The target is the sulfur carrier subunit of molybdopterin synthase from Alphaproteobacteria, a small protein that delivers sulfur during molybdenum cofactor synthesis. The site spans a patch of its strands, the neighbouring loops and its C-terminal tail.

Target sequence: MKVLYFSWIKDNIGKNEEDLSLNDNIKTISDLINYLITINENYKKAFSDISIIRFSKNMNLVNIDEMIDNDDEIAFFPPMTGG

The binder is an antibody Fv, numbered sequentially along each chain. Starting sequences: VH: QVQLVQSGAEVKKPGSSVKVSCKASGYTSDEYTVEWVRQAPGQGLEWMGIINVQVGVPDYNQRFKGRVTITADESTSTAYMELSSLRSEDTAVYYCARRDVDSPPEETLWGQGTLVTVSS VL: DIVMTQTPLSLSVTPGQPASISCRSSQSLVDSRGITHLHWYLQKPGQSPQLLIYEASNRASGVPDRFSGSGSGTDFTLKISRVEAEDVGVYYCMQAIESRHTFGQGTKLEIK

The predicted pose of the binder on its target:
């Protein structure tokens, strides 16, 4: 699985992307986030307010309950608030 | 100083497609959004969709989901809106608006508008 | 989708008199950080929309201080303390709390 980070999420984590292998307990984006916040304090800080984070799976905007697998590309990025 | 310049007016037949461009002149930023808004003659503003250009992920007004495609070319600082299966009701002025992700709403730039006329 | 309802849909105002436009959302526009994602636009005849008020109450750069915005949650008001001839046009509220934005129906302001 490839995971991409943008904006302040990238800045907190210190990477723009990483490769991960999912275990059997990680089935949704929610499960992935719960794993990521256990890595270190930077990940915990990056994901501290999920309501201001958006998700994509393979370039499609999805909700937090979206099912994922090891072949997917997942991105985390800011809300698309306009003016 | 940055401006958004849209492609010129178009006259289209029903059933065809139109692709409107929106180019930022001069300055480019890594992370920004472009949204599209249309206005039929004598009508209010109707939001069509938005794209985060660096991420490349769009979201759409459900009324257009099957007919509208929003894309961007980061190398040319140009966003595109394509509307397919055109109907006479799609006659409108189409606007783009751009805002850098970390900028306040008042820094949003608006294009000049593109008239699309759909007639037989 | 979040429905935005403006009242009135048109106003006819004597120059120098106040005007008030109401906007109501079907859901709260306040995010977890306390930011209100409600914006007001003016579209003057023949022009692109221009931002007047952002985040419910902040005047955009170059907007005269006779314009003010107030409200929170679901009920918002745009006030013009003294209407001038240059204020004619259509006023729209717009929500941007999520990726799918919506405009109110618009309020046409005319000089009586």
């Amino acid at each position: 699985m490839k995971v991409l980070y943008f904006s302040w999420i990238k800045d907190n984590i210190g990477k723009n992307e990483e490769d991960l292998s999912l275990n059997d307990n990680i089935k949704t984006i929610s499960d992935l986030i719960n794993y990521l916040i256990t890595i270190n304090e930077n990940y915990k800080k990056a994901f501290s307010d999920i309501s201001i984070i958006r998700f994509s799976k393979n370039m499609n905007l999805v909700n937090i309950d979206e099912m994922i697998d090891n072949d997917d590309e997942i991105a985390f990025f800011p809300p698309m608030t306009g003016g | 100083q940055v401006q958004l310049v849209q492609s010129g007016a178009e006259v289209k037949k029903p059933g065809s497609s139109v692709k409107v461009s929106c180019k930022a002149s001069g300055y480019t930023s890594d992370e920004y959004t472009v949204e599209w808004v249309r206005q039929a003659p004598g009508q209010g503003l109707e939001w069509m969709g938005i794209i985060n250009v660096q991420v490349g992920v769009p979201d759409y007004n459900q009324r257009f989901k099957g007919r509208v495609t929003i894309t961007a070319d980061e190398s040319t600082s140009t966003a595109y809106m394509e509307l397919s299966s055109l109907r006479s009701e799609d006659t409108a002025v189409y606007y783009c608006a751009r805002r850098d992700v970390d900028s306040p709403p008042e820094e949003t730039l608006w294009g000049q508008g593109t008239l699309v006329t759909v007639s037989s | 989708d979040i429905v935005m309802t403006q009242t009135p849909l048109s106003l006819s105002v004597t120059p120098g008199q106040p005007a008030s436009i109401s906007c109501r959302s079907s859901q709260s526009l306040v995010d977890s950080r306390g930011i209100t994602h409600l914006h007001w636009y003016l579209q003057k005849p023949g022009q692109s929309p221009q931002l007047l008020i952002y985040e419910a109450s902040n005047r955009a750069s170059g907007v005269p201080d006779r314009f003010s915005g107030s409200g929170s949650g679901t009920d918002f008001t745009l006030k013009i303390s003294r209407v001038e001839a240059e204020d004619v046009g259509v006023y729209y509220c717009m929500q941007a709390i999520e990726s799918r934005h919506t405009f109110g129906q618009g309020t046409k302001l005319e000089i009586k």

All structures and effects on binding here come from prediction, not from laboratory measurement.

At the start, heavy Q54, V55, V57 and D59 cover a largely hydrophobic target patch around F6, M59, L61 and F77. Heavy T33, I50 and N52 and light S99 surround target M80, while heavy R99 and light H101 hydrogen-bond to the tail's backbone. Each design is built on and compared with the reference, the best so far, initially this Fv.

The first design changes E to T at heavy position 31 and V to M at heavy position 57. The pair is predicted to be strongly affinity-reducing. In the reference, heavy E31 hydrogen-bonds to the backbone of target S7, and heavy V57 lies against target S56, M59, L61 and F77. The variant cannot be placed reliably, so its contacts are unknown, and neither mutation can be blamed alone.

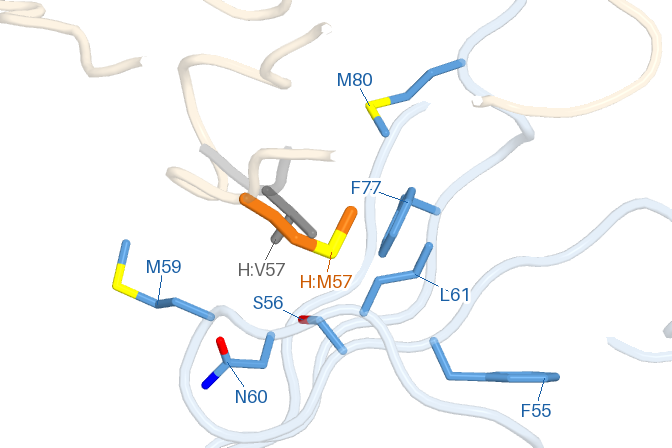
V to M at heavy position 57, with the old side chain gray, the new one orange and target residues, including M59, L61 and F77, blue. Dashes in these pictures mark polar contacts in a single prediction; only those that persist from model to model count as bonds in the text.

With P to A at heavy position 58, the binder is predicted to hold the target far more firmly. The proline only grazes target L61 and M80, and alanine makes no lasting contact. Elsewhere, heavy R99 gains target G82 and heavy V57 loses target S56. These shifts hardly explain the gain, though removing a rigid proline may let the loop settle differently. This design becomes the reference.

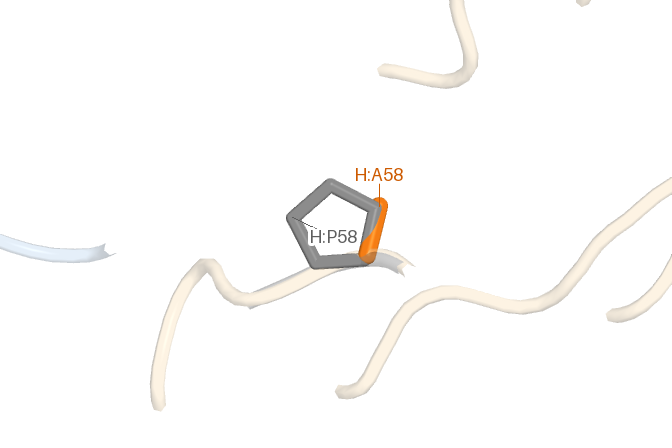
P to A at heavy position 58, with no target residue near enough to draw.

Changing I to T at heavy position 50 and I to L at heavy position 51 seems to hurt predicted binding. Heavy I50 rests against target M80, which the smaller, more polar threonine scarcely reaches; position 51 stays marginal either way. Light H101 also loses its hydrogen bond to target M80, and heavy R99 its contact with target G82. A looser grip on the tail is the likely cost, and both mutations are dropped.

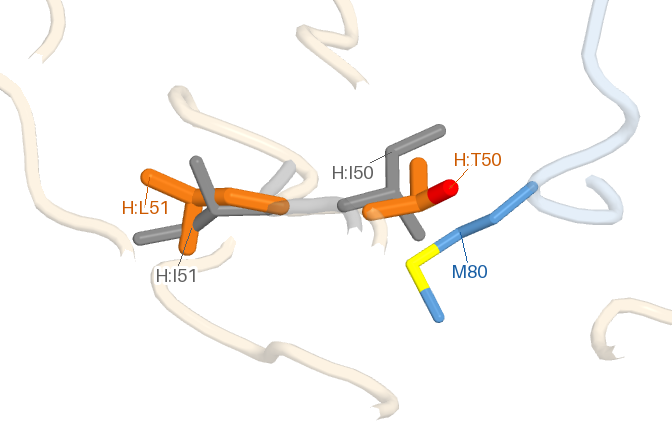
I to T at heavy position 50 and I to L at heavy position 51, beside target M80.

For E to R at light position 55, modelled binding probably persists unchanged. Glutamate has no stable partner, whereas arginine hydrogen-bonds to the backbone of target G83. Light A96 gains a backbone hydrogen bond to target G82, and light E98 a salt bridge to target R54. However, heavy T33 and V101 lose target M80 and P78 respectively, perhaps cancelling the gains. The reference stays.

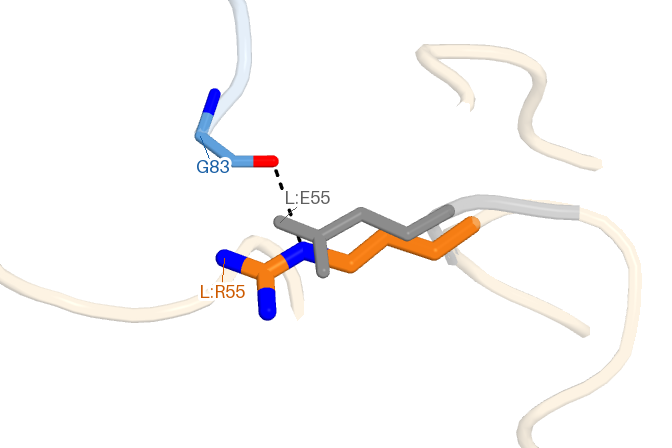
E to R at light position 55, beside target G83.

Together, V to A at heavy position 55 and R to H at heavy position 99 are predicted to be affinity-enhancing. Alanine keeps valine's contacts with target F6 and F77 using less bulk. Histidine still lies against target G82, but the backbone hydrogen bond moves from target T81 to G82. Either mutation could be responsible, and both enter the reference.

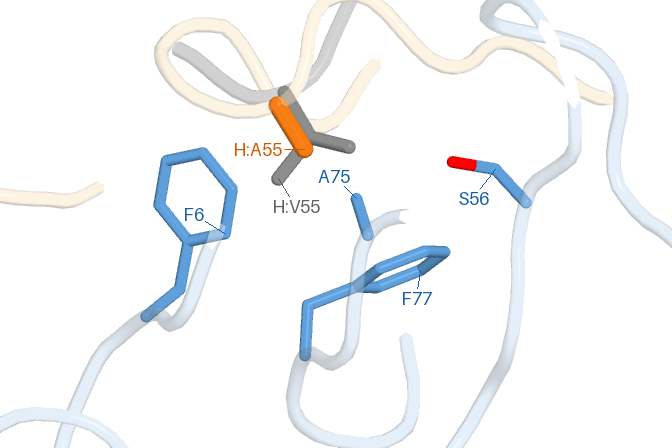
V to A at heavy position 55, near target F6 and F77.

With V to I at heavy position 101, the binder is expected to hold the target about as firmly. Valine sits against target P78, while isoleucine only brushes P78 and S7, suggesting that this contact contributes little. Valine is retained.

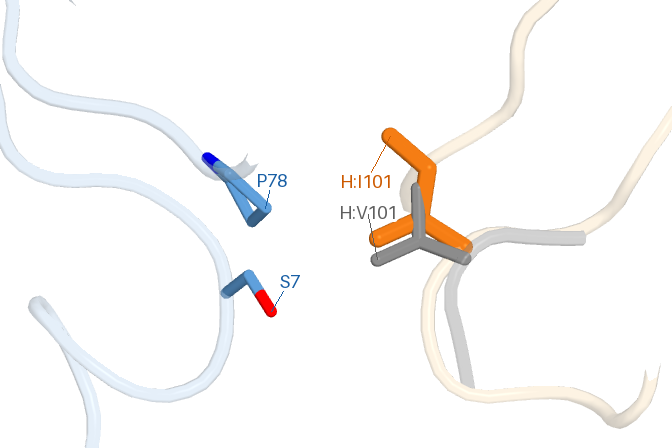
V to I at heavy position 101, near target S7 and P78.

Changing N to I at heavy position 52 appears to weaken computed binding. Both residues touch target M80. Light H39 gains target G83, but heavy A55 loses target F77. Isoleucine branches close to the backbone and may disturb the loop without reaching any new partner. The reference is unchanged.

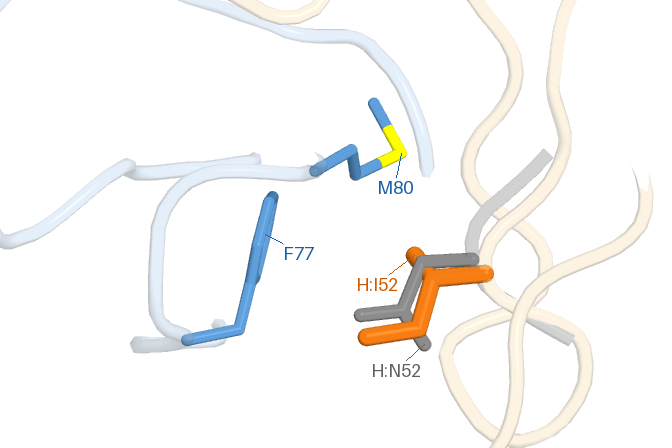
N to I at heavy position 52, near target F77 and M80.

For N to F at heavy position 52, predicted binding improves. Phenylalanine keeps target M80 and also reaches F6 and F77, plausibly joining two aromatic rings and a methionine into one cluster. Since isoleucine is also hydrophobic, shape and reach seem decisive. The gain comes although heavy E31 loses its packing against target S7, heavy A55 loses target F77, and heavy D102 approaches the like-charged target D11. This is the new reference.

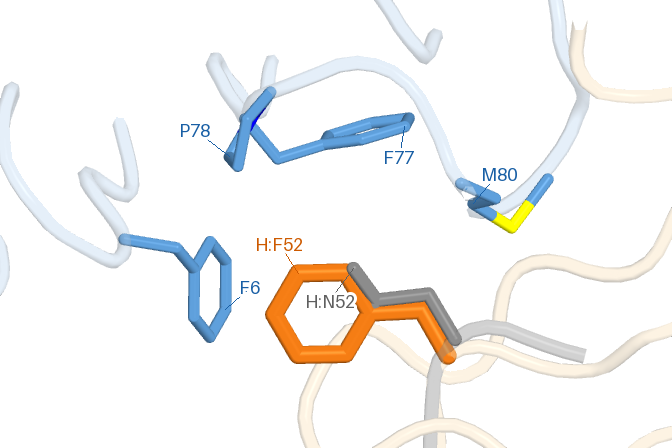
N to F at heavy position 52, among target F6, F77, P78 and M80.

R to L at light position 33 is predicted to be affinity-neutral. Both side chains lean on target I52, so the contact probably needs only a stretch of hydrocarbon, which either supplies. Arginine stays.

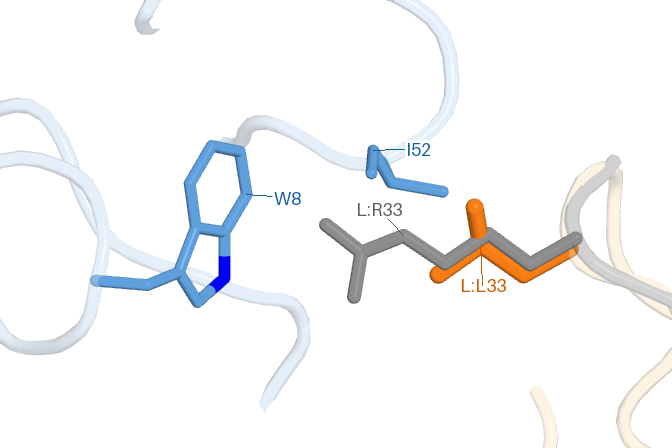
R to L at light position 33, near target W8 and I52.

With A to W at heavy position 55 and H to Y at heavy position 99, the modelled binder holds the target far less firmly. Alanine touches only target F6; tryptophan adds L4, M59, E73 and A75 and a hydrogen bond to S56. Tyrosine extends histidine's contact with target G82 to G83. Heavy E31 regains target S7, but light H101 loses target T81. The larger rings may force a poorer overall fit despite their added contacts, though their effects cannot be separated. Neither is kept.

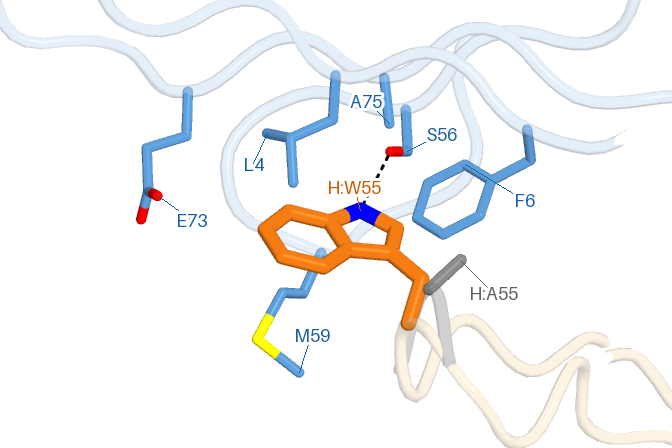
A to W at heavy position 55, among target L4, F6, S56, M59, E73 and A75.

Changing S to T at light position 99 seems not to matter for predicted binding. Threonine keeps serine's contact with target M80 and adds L61, so there appears to be room for a methyl group but little reward. The reference keeps serine.

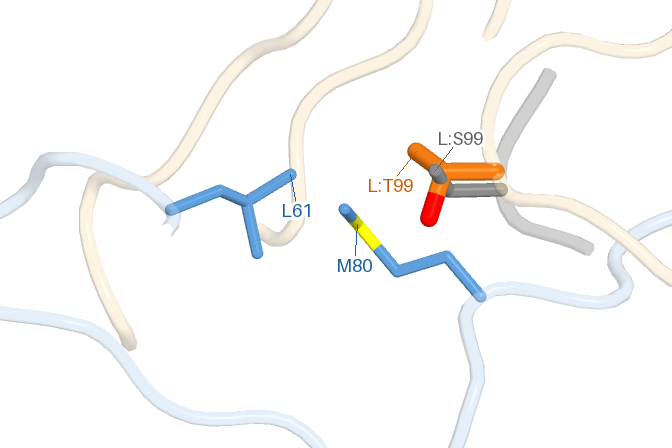
S to T at light position 99, beside target L61 and M80.

For D to Y at heavy position 59 with P to Y at heavy position 105, computed binding deteriorates. Heavy Y59 keeps target L61 and adds M80, while heavy Y105 settles against target G83, which proline hardly reaches. Light S99 loses target M80, suggesting that added bulk displaces an existing partner. The pair is discarded.

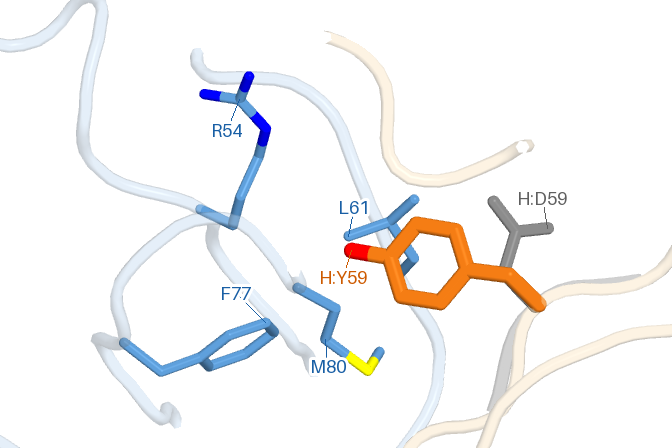
D to Y at heavy position 59, near target R54, L61, F77 and M80.

S to Y at light position 99 is predicted to be affinity-reducing. Serine touches only target M80, whereas tyrosine also reaches R54, L61 and P79. Given that threonine is tolerated, the ring probably crowds this space. Serine again stays.

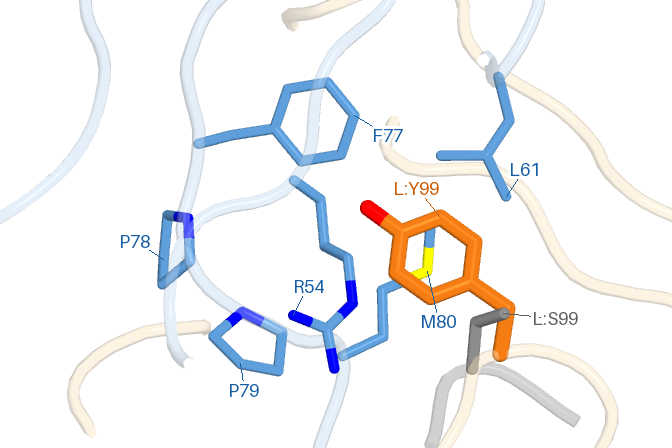
S to Y at light position 99, near target R54, L61, P79 and M80.

With Q to W at heavy position 54, the binder is expected to hold the target much less firmly. Glutamine rests on target F6, but the variant has no dependable modelled arrangement. Tryptophan may be too large, although no contacts are available to confirm this. The reference stands.

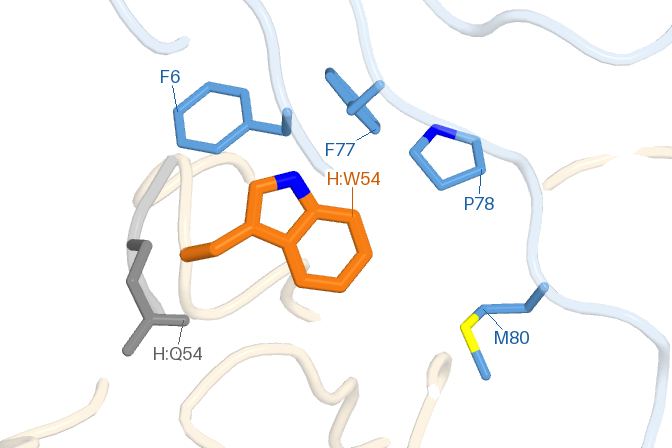
Q to W at heavy position 54, with target F6, F77, P78 and M80.

Changing G to V at heavy position 56 seems to make little difference to modelled binding. Valine lies against target M59, which glycine only skims, and heavy D102 is no longer close to target D11. Both shifts look favourable, so the contacts leave the result unexplained. Glycine is retained.

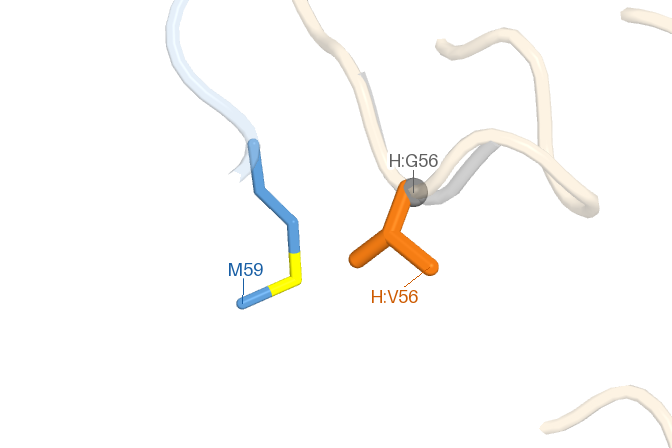
G to V at heavy position 56, beside target M59.

For V to A at heavy position 57, predicted binding worsens. Alanine keeps target L61 and F77 but loses M59. Heavy A55 regains target F77, which apparently does not repay the thinner hydrophobic cover. Valine stays.

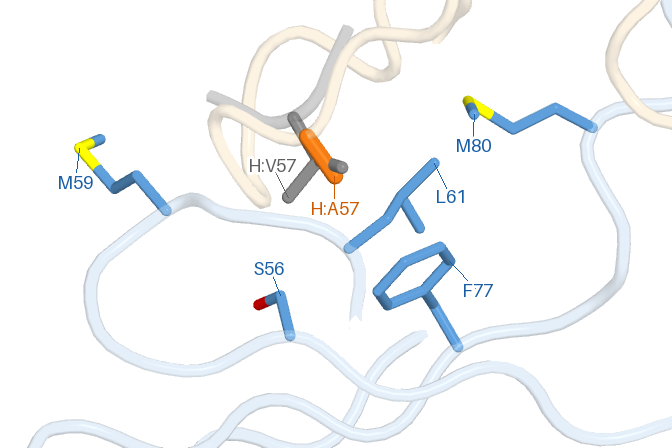
V to A at heavy position 57, near target M59, L61 and F77.

H to L at heavy position 99 is computed to be affinity-neutral. Histidine in the current reference simply rests against target G82, and leucine does likewise, suggesting that a polar side chain is unnecessary. Histidine is kept.

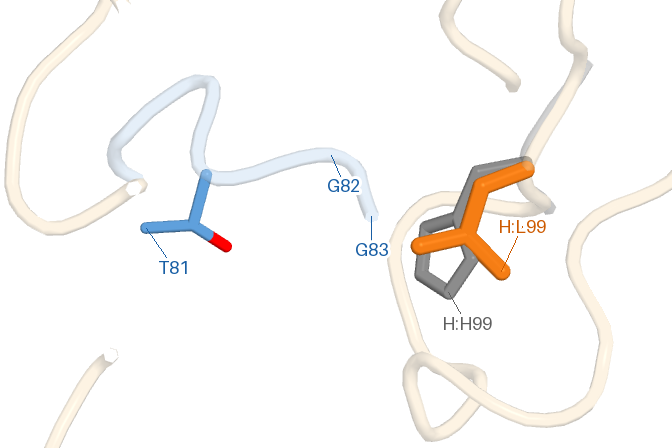
H to L at heavy position 99, beside target T81, G82 and G83.

The best design overall carries four heavy-chain mutations: N to F at position 52, V to A at 55, P to A at 58 and R to H at 99. It is predicted to bind far better than the start, with a confidently modelled interface.

Final sequences: VH: QVQLVQSGAEVKKPGSSVKVSCKASGYTSDEYTVEWVRQAPGQGLEWMGIIFVQAGVADYNQRFKGRVTITADESTSTAYMELSSLRSEDTAVYYCARHDVDSPPEETLWGQGTLVTVSS VL: DIVMTQTPLSLSVTPGQPASISCRSSQSLVDSRGITHLHWYLQKPGQSPQLLIYEASNRASGVPDRFSGSGSGTDFTLKISRVEAEDVGVYYCMQAIESRHTFGQGTKLEIK

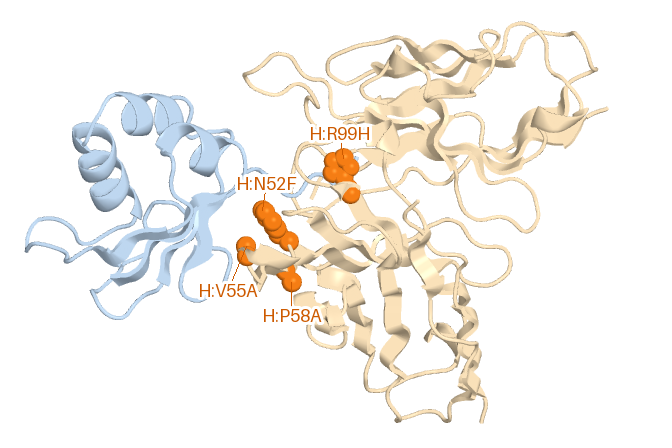
The final complex, with the target pale blue, the binder pale orange and the side chains that differ from the start as orange spheres.

The predictions favor a binder that closely covers target F6, M59, L61, F77 and M80. That means an aromatic ring at heavy position 52, valine rather than alanine at 57 and probably a hydrophobic residue at 50, supported by alanine rather than proline at 58. Glutamine suits heavy position 54, and small residues appear to suit heavy 55 and light 99.

Along the target's tail, light H101 hydrogen-bonds to the M80 backbone, and either histidine or leucine at heavy position 99 covers G82. Polar contacts complete the modelled rim: heavy E31 with target S7 and K10, and light S32 with target D49 and S51. The predictions disfavor isoleucine at heavy 52, large rings at heavy 54 or light 99, and paired large rings at heavy 55 and 99 or heavy 59 and 105. Added bulk seems to pay only where its shape fits the surface.